# Mutating a minibinder against a Photorhabdus laumondii protein

The target is a Photorhabdus laumondii protein, or possibly one domain of it, listed as "Photorhabdus luminescens subsp. laumondii TTO1 complete genome segment 9/17".

Target sequence: MKLGIISGSHRSHSNSGKVGDFLDSLEITKKTFKHTEHFHLGNLNIPIWDESIWNEVKDPKWHEWGLISQSLMNSDAFVIVVPEWGGMVPPKLKNLLLLCSDNELVHKPALLVSISSGNGGAFCISELRSSGYKNNKICFIPEHLVLRNIEKEGDIDK

Starting minibinder sequence: MRKIEGFSDKDVRLIQQYAEAFAEYFLLLQELKKVLEEAGGGADLDEVLDILNRMSNVFPEKVKR

Predicted starting complex, target first:
Amino acid sequence: MKLGIISGSHRSHSNSGKVGDFLDSLEITKKTFKHTEHFHLGNLNIPIWDESIWNEVKDPKWHEWGLISQSLMNSDAFVIVVPEWGGMVPPKLKNLLLLCSDNELVHKPALLVSISSGNGGAFCISELRSSGYKNNKICFIPEHLVLRNIEKEGDIDK
Amino acid sequence: MRKIEGFSDKDVRLIQQYAEAFAEYFLLLQELKKVLEEAGGGADLDEVLDILNRMSNVFPEKVKR
Repeated sequence: MKLGIISGSHRSHSNSGKVGDFLDSLEITKKTFKHTEHFHLGNLNIPIWDESIWNEVKDPKWHEWGLISQSLMNSDAFVIVVPEWGGMVPPKLKNLLLLCSDNELVHKPALLVSISSGNGGAFCISELRSSGYKNNKICFIPEHLVLRNIEKEGDIDK
Repeated sequence: MRKIEGFSDKDVRLIQQYAEAFAEYFLLLQELKKVLEEAGGGADLDEVLDILNRMSNVFPEKVKR
């Protein structure tokens, strides 16, 4: 059984990425899932959705998405760690939901964890529960965790 | 206890507790699926209700004062 951990920040060094790495290394959950994978959206090169994904002969730009899609399909459950940006879900995470079809996320249980540098974090949870409903059919469990007053991370690149 | 840079010890404990609770929730869900798949034409109602009750109580109760 496999746990997919999705962190929604666009940056390689982020609070949501750190939480994702922490979850990926937790020994306690590995007794249940045996395998874990961190889908760090700040490190993945996934093109913005366009209709060419439906072409019989796909543009080479979709090759990496094909691999990521297979890895998502092989997951049995998800934890989604979402930073709230401007009261919204980050664009790369919304794009991921748009790219997914009937096999990656459908009918799989998911836990939401949101992160706010202030007193927010609730809006992106509501947005994800709404966005994950129609075509993705994610089985969000009725619990979620909102982490508030998390210190803003500067770019420490190096 | 393990740390996450920029997060308080309380936040790290909550992340760990929610991850553990989610893992237990998933195991109970798998147990329920197995019971129903193996029933053939009659699941034991008491067993199904026990699993559902355990799933309802996996996450810690939140009390604010």

Every target–binder complex here is a computed model, so the binding outcomes are predictions rather than measurements.

## Trial 1: L14Q+F59N

With L14Q+F59N, predicted affinity is about the same as for the starting design, which remains the current lead. On the binder's first helix, Q14 still lies against target L145, as leucine does. On the second helix, N59 gives up phenylalanine's contacts with target I141 and E143, while neighboring binder P60 picks up E143. Both positions appear to tolerate a neutral polar side chain, though new contacts elsewhere may compensate.

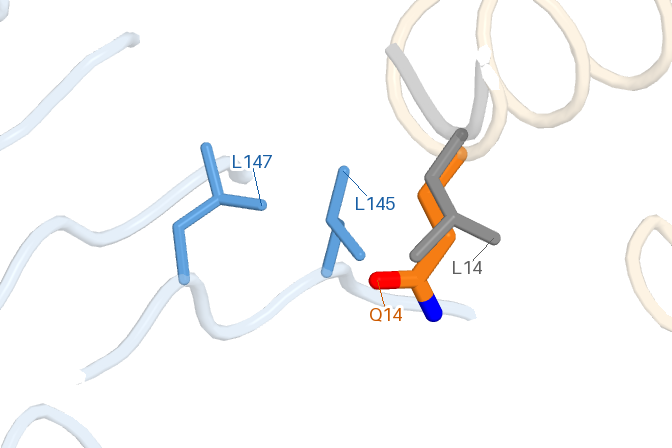
Binder L14Q, with the old side chain in gray, the new one in orange, and target L145 and L147 in blue. Only one of the repeated predictions is pictured each time, with dashes for its possible hydrogen bonds; the description keeps to bonds found in a majority of the models.

## Trial 2: R2H+F7H+Y18V

Predicted affinity is far lower with R2H+F7H+Y18V. In the binder's opening loop, H2 loses arginine's hydrogen bonds to target S25, and H7 sets a more polar ring against the same target N15, V19 and I150. On the first helix, the shorter V18 keeps target L111 and L145 but misses H144. Any of the three mutations could contribute.

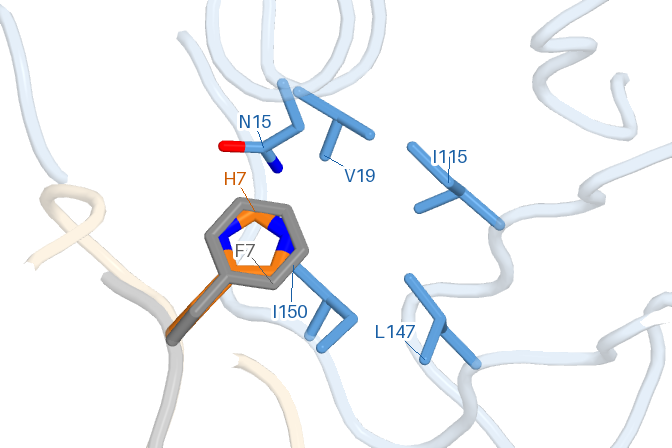
Binder F7H with target N15, V19, I115, L147 and I150.

## Trial 3: D11I+L29W

D11I+L29W leaves predicted affinity essentially unchanged. Both first-helix positions reach further: binder I11 adds target I150 to L147, and binder W29 adds target C139 to P109. Meanwhile, binder I15 and Y18 lose target L23 and L111, respectively, which may offset the extra hydrophobic contact. Neither mutation is kept.

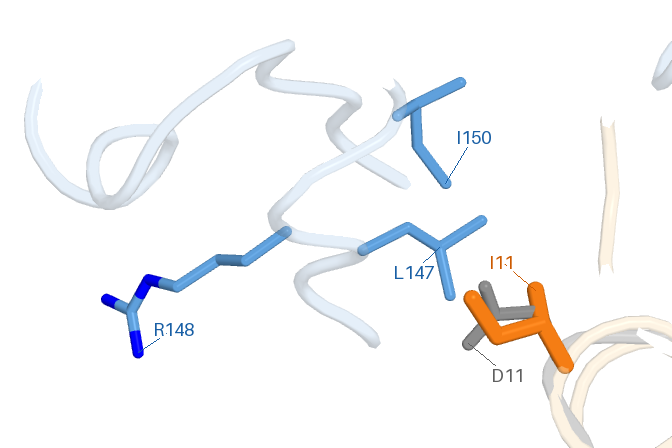
Binder D11I beside target L147, R148 and I150.

## Trial 4: G6T+F7L

The loop mutations G6T+F7L lower predicted affinity. Binder T6 gains a hydrogen bond to target N15 that glycine lacks, but binder L7 holds only target V19, letting go of N15 and I150. Binder R2 also loses its bonds to target S25. The aromatic ring may help seat the whole loop, or the loop may need glycine's flexibility.

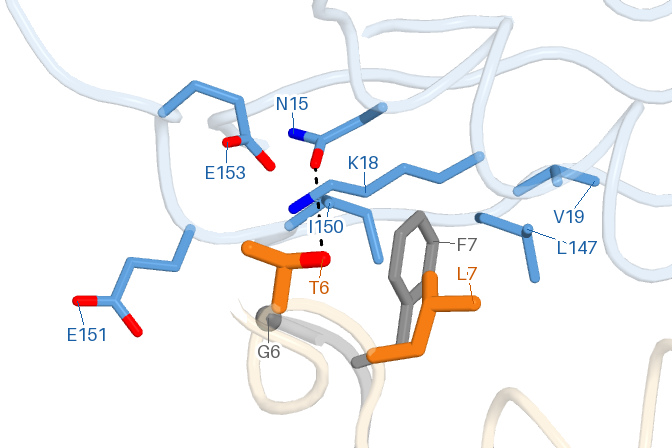
Binder G6T+F7L near target N15, V19, L147 and I150.

## Trial 5: F7M+F22W+Q30Y

For F7M+F22W+Q30Y, predicted affinity is lower. Binder M7 and Y30 keep the target partners of the residues they replace. Binder F22, on the first helix, occupies a largely hydrophobic pocket formed by target strand residues A77, F78, V79, P109, A110 and L111, plus loop residue I141. Tryptophan keeps all but F78. Its bulk may fit less well, but such similar contacts do not single out a cause.

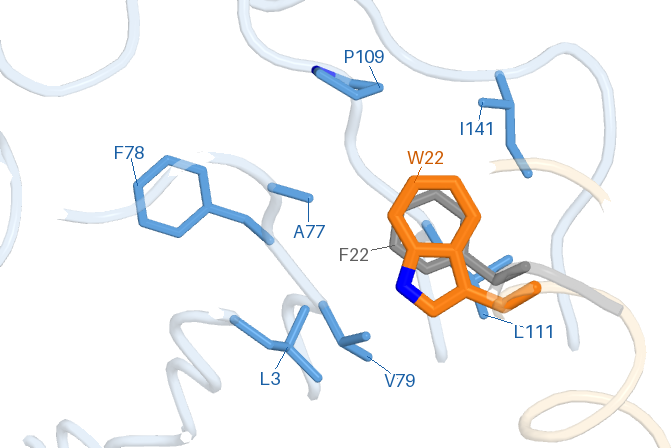
Binder F22W among target A77, F78, V79, P109, L111 and I141.

## Trial 6: I4T+F7Y

I4T+F7Y gives far lower predicted affinity. In the current lead, binder I4 rests on target helix residues K18 and F22, and binder F7 on target N15, V19 and I150. The variant cannot be placed reliably, so its contacts are unknown. Each mutation adds a hydroxyl, which could be costly to bury against nonpolar surface.

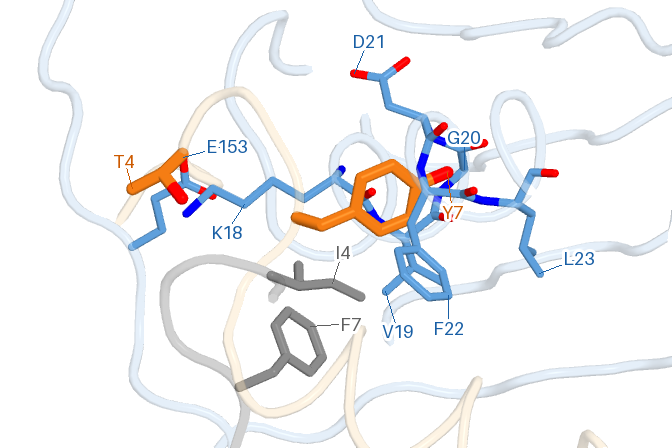
Binder I4T+F7Y laid onto the current lead's pose, with target K18, V19, F22 and L23.

## Trial 7: Q16I+Y25V

Predicted affinity holds about level with Q16I+Y25V, and the current lead stays. Along the first helix, binder position 16 shifts from target L26 to target F22. Binder V25 only grazes target I141, which tyrosine rests against. A large ring at position 25 seems dispensable, unless I16 makes up for its loss.

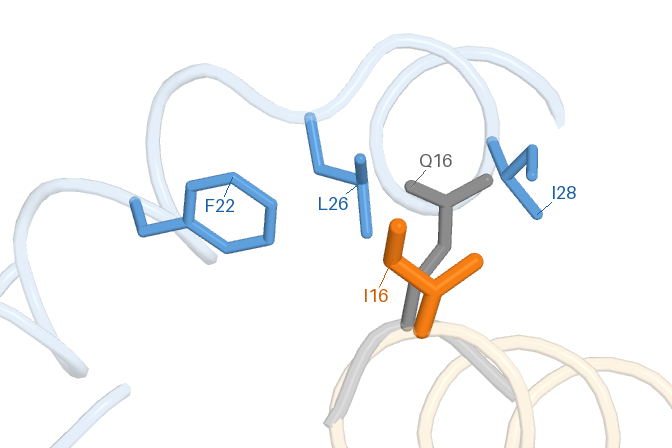
Binder Q16I with target F22, L26 and I28.

## Trial 8: R2A+Y18E+F22Y

R2A+Y18E+F22Y has lower predicted affinity than the current lead. Binder A2 loses arginine's hold on target F22 and S25. Binder E18 drops target H144 and puts a charge beside target L111 and L145. Binder Y22 gains hydrogen bonds to the backbone of target F78 and P109, but these apparently cannot repay the combined cost of lost contacts and polar groups in hydrophobic surroundings.

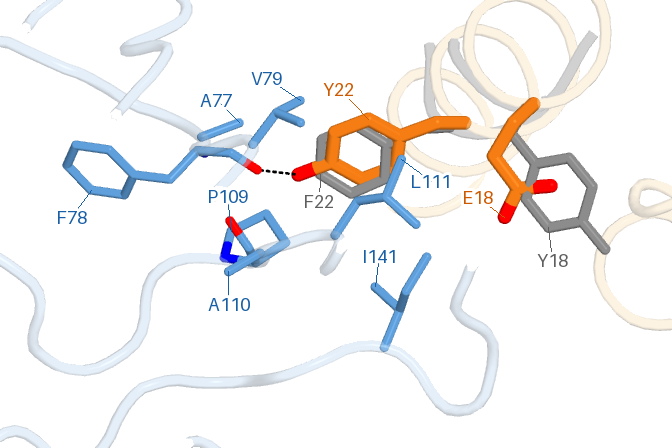
Binder Y18E+F22Y with target F78, V79, P109, L111 and I141.

## Trial 9: I4W+F22Q+L29Y

With I4W+F22Q+L29Y, predicted affinity is much lower. Binder W4 keeps isoleucine's partners, and binder Y29 stays on target P109 while adding a hydrogen bond to the target H107 backbone. Binder Q22, however, touches only target F33, V79 and L111. A poorly filled pocket is a plausible cause, although binder R2 also loses its contact with target F22 and its bonds to target S25.

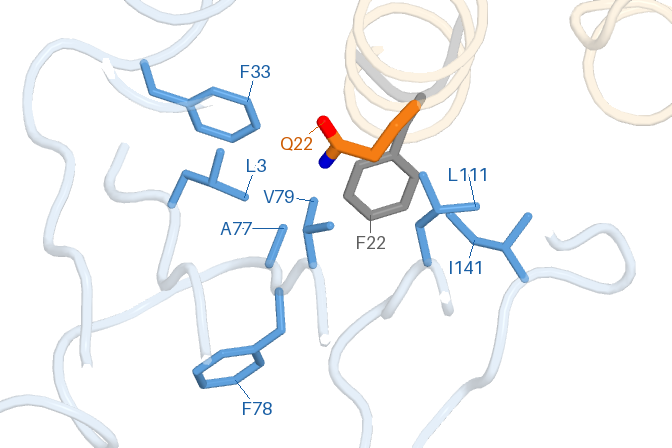
Binder F22Q among target F33, A77, F78, V79, L111 and I141.

## Trial 10: Q16E+L29D

Predicted affinity is higher with Q16E+L29D, and this variant becomes the current lead. Binder position 16 moves from target L26 to target F22, while binder D29 largely withdraws from target P109. Elsewhere, binder F22 gains target L3, binder F26 gains target T32, and binder K33 forms a hydrogen bond to the target H107 backbone.

Isoleucine at position 16 makes the same switch in trial 7 without a net benefit. The gain may therefore come from the added charges or from how the first helix settles, but neither mutation can be credited alone.

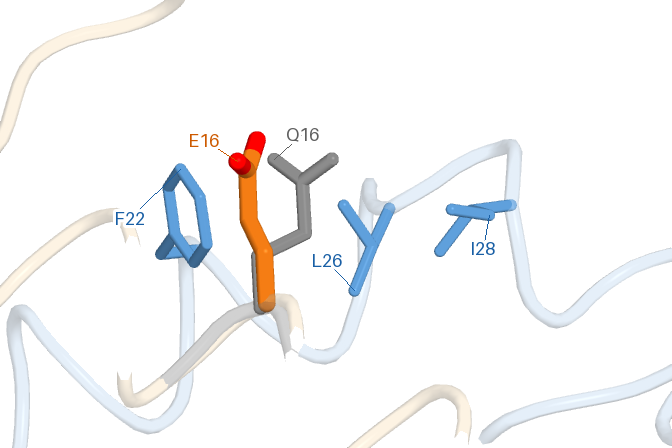
Binder Q16E beside target F22, L26 and I28.

## Trial 11: E20A+Q30R

E20A+Q30R makes no clear difference to predicted affinity and is not carried forward. On the first helix, binder A20 barely reaches target I28, where glutamate makes steady contact. Binder R30 lies against target M1, which glutamine now only brushes. These changes may cancel out. The bond from binder K33 to target H107 also disappears, suggesting that it is not essential.

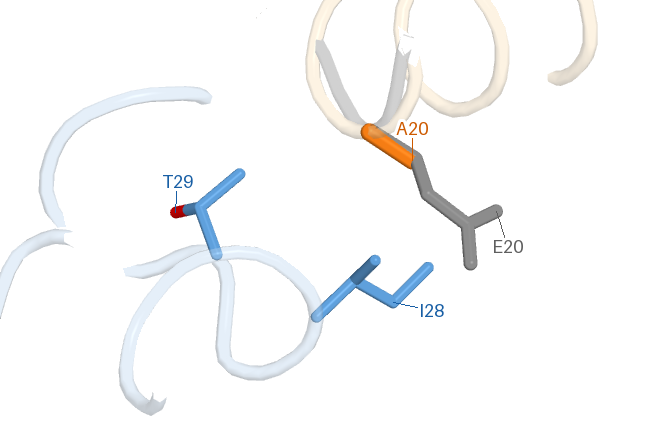
Binder E20A near target I28 and T29.

## Trial 12: E5L+E16D

E5L+E16D lowers predicted affinity. In the binder loop, L5 keeps the backbone hydrogen bond to target K18 but cannot form glutamate's salt bridge. Binder D16 keeps its charge but, being shorter, scarcely reaches target F22. The contacts that binder F22, F26 and K33 gain in trial 10 vanish too. Both charge pairing and side-chain reach may matter here.

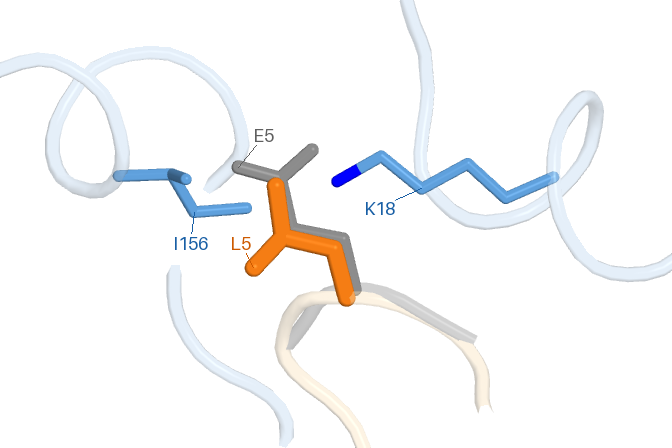
Binder E5L with target K18 and I156.

## Trial 13: Q30R+P60S+E61K

Q30R+P60S+E61K gives higher predicted affinity, so all three mutations enter the current lead. Binder R30 makes fuller contact with target M1 than glutamine does, and binder F7 gains target L147, while binder F22 loses target L3. Second-helix positions 60 and 61 have no stable target contact before or after.

Since Q30R brings no net gain alongside E20A, the contacts do not readily explain this result. Replacing proline and reversing a charge might act indirectly, through helix shape or electrostatics.

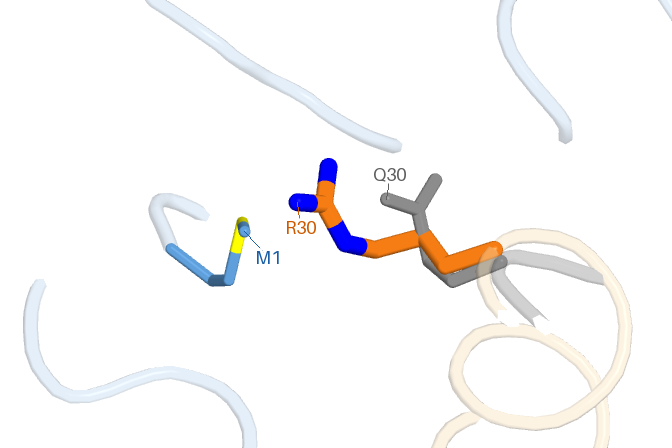
Binder Q30R next to target M1.

## Trial 14: Y25F+F26H

Predicted affinity is lower for Y25F+F26H. Binder F25 keeps tyrosine's contact with target I141. Next along the helix, binder H26 retains target M1, F33, D76, A77 and P109 but loses T32. Given the earlier tolerance of valine at position 25, the likelier cause is histidine's smaller, more polar ring in a mostly nonpolar site.

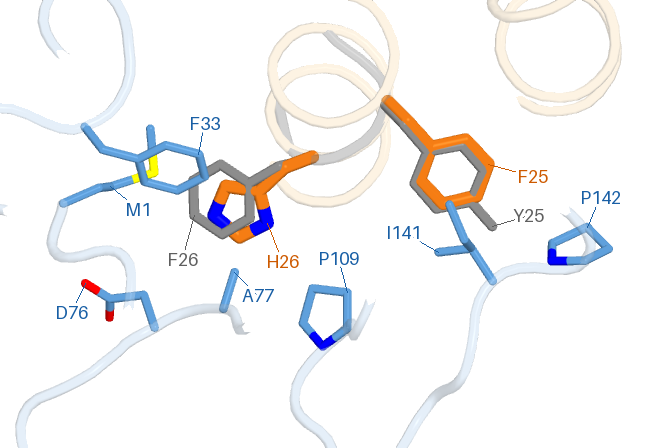
Binder Y25F+F26H with target M1, F33, D76, A77, P109 and I141.

## Trial 15: F7M+Y25K+F26L

F7M+Y25K+F26L makes predicted affinity far lower. Binder M7 loses target I115 and L147, both reached by phenylalanine in the current lead. Binder L26 loses target M1, T32 and D76, and binder K25 stays on hydrophobic target I141 but now carries a charge. Removing three aromatic rings together probably loosens the fit at both ends of the interface.

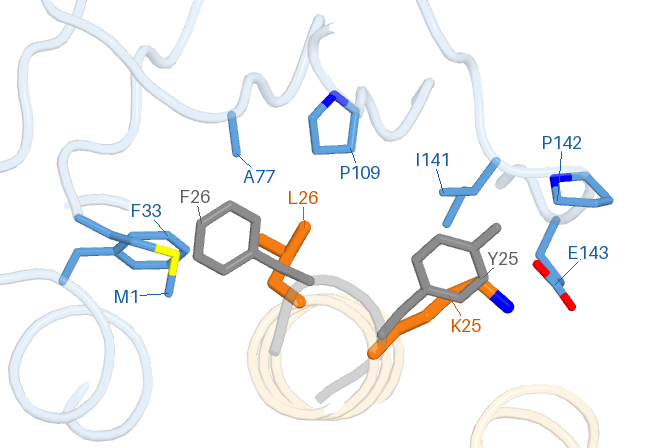
Binder Y25K+F26L with target M1, F33, A77, P109 and I141.

## Trial 16: D11T+R30L+F59K

With D11T+R30L+F59K, predicted affinity is much lower. Binder T11 and L30 still meet target L147 and M1, respectively. Binder K59 keeps target E143 but loses I141, and binder F7 slips off target I115 and L147. Positions 11 and 59 accept other mutations in trials 3 and 1, so the cause may lie in these particular replacements or in losing R30.

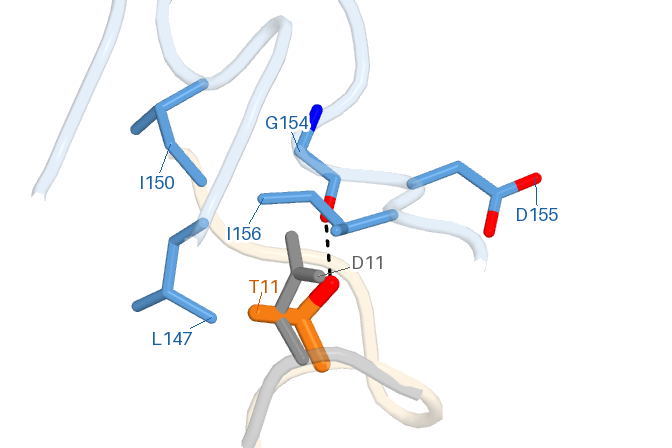
Binder D11T near target L147 and I150.

## Trial 17: E16Y+A19N+F26L

E16Y+A19N+F26L has lower predicted affinity. Binder position 16 returns from target F22 to L26, and binder N19 presses a polar amide against target L23, which alanine only skims. Binder L26 again loses target M1, T32 and D76. This fits a preference for phenylalanine at position 26, although F26L is never tested alone.

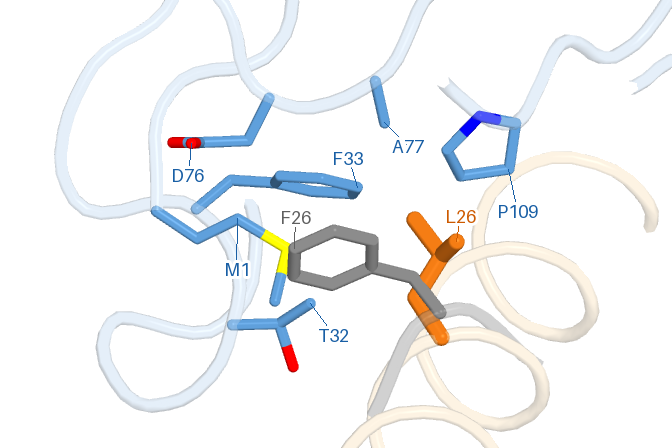
Binder F26L among target M1, T32, F33, D76, A77 and P109.

## Trial 18: Y18R+Y25R

Predicted affinity is far lower with Y18R+Y25R. Binder R18 keeps target L111 but trades L145 for E143, and binder R25 leaves target I141. Binder F7, A23 and F26 also lose some contact. Flexible, charged side chains seem poor substitutes for rings over this largely hydrophobic surface.

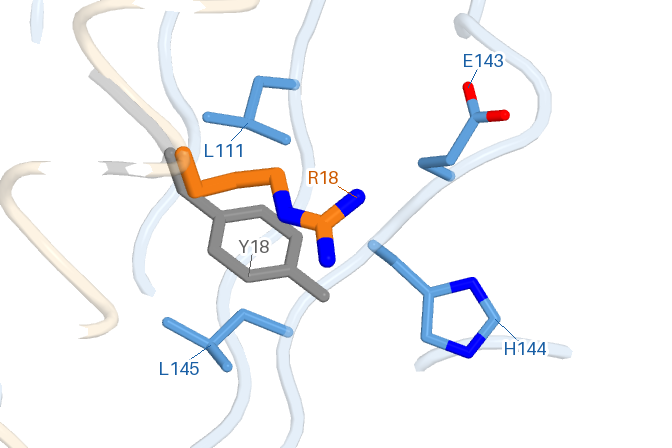
Binder Y18R with target L111, E143, H144 and L145.

## The final design: Q16E+L29D+Q30R+P60S+E61K

The best design comes from trial 13 and includes the mutations of trial 10. Its predicted affinity is far higher than that of the starting design, and its interface is modeled with confidence.

Final sequence: MRKIEGFSDKDVRLIEQYAEAFAEYFLLDRELKKVLEEAGGGADLDEVLDILNRMSNVFSKKVKR

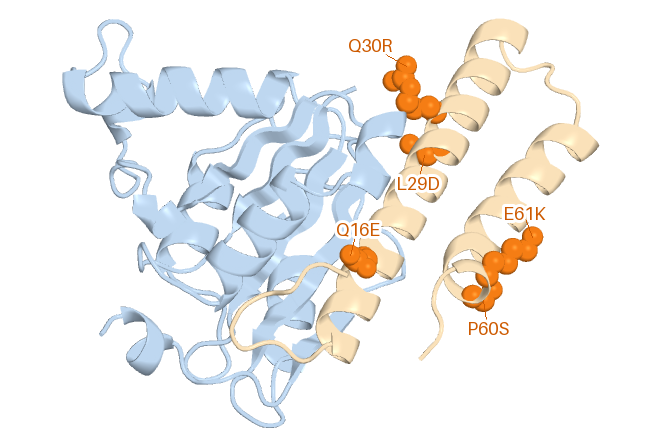
The final complex, with the target in pale blue, the binder in pale orange, and side chains that differ from the start as orange spheres.

## What this target wants from a binder

The predictions favor an aromatic core, though mutations always come in groups, so each position's role is inferred. Phenylalanine is preferred at binder position 7, against target V19, L147 and I150; at 22, in the pocket around target V79 and L111; and at 26, between target F33 and P109. Binder Y18 covers target L111 and L145, while binder I4, V12 and I15 supply nonpolar contact around target F22.

At the edges, the models favor polar side chains that can reach a partner: binder R2 bonding to target S25, binder E5 pairing with target K18, and binder E16 and R30 lying against target F22 and M1. Binder D29, S60 and K61 accompany higher predicted affinity with little direct contact.

The predictions argue against replacing the core rings with smaller, more polar or charged side chains, and offer no support for tryptophan at position 22. They also discourage giving up hydrophobic fit for a new hydrogen bond.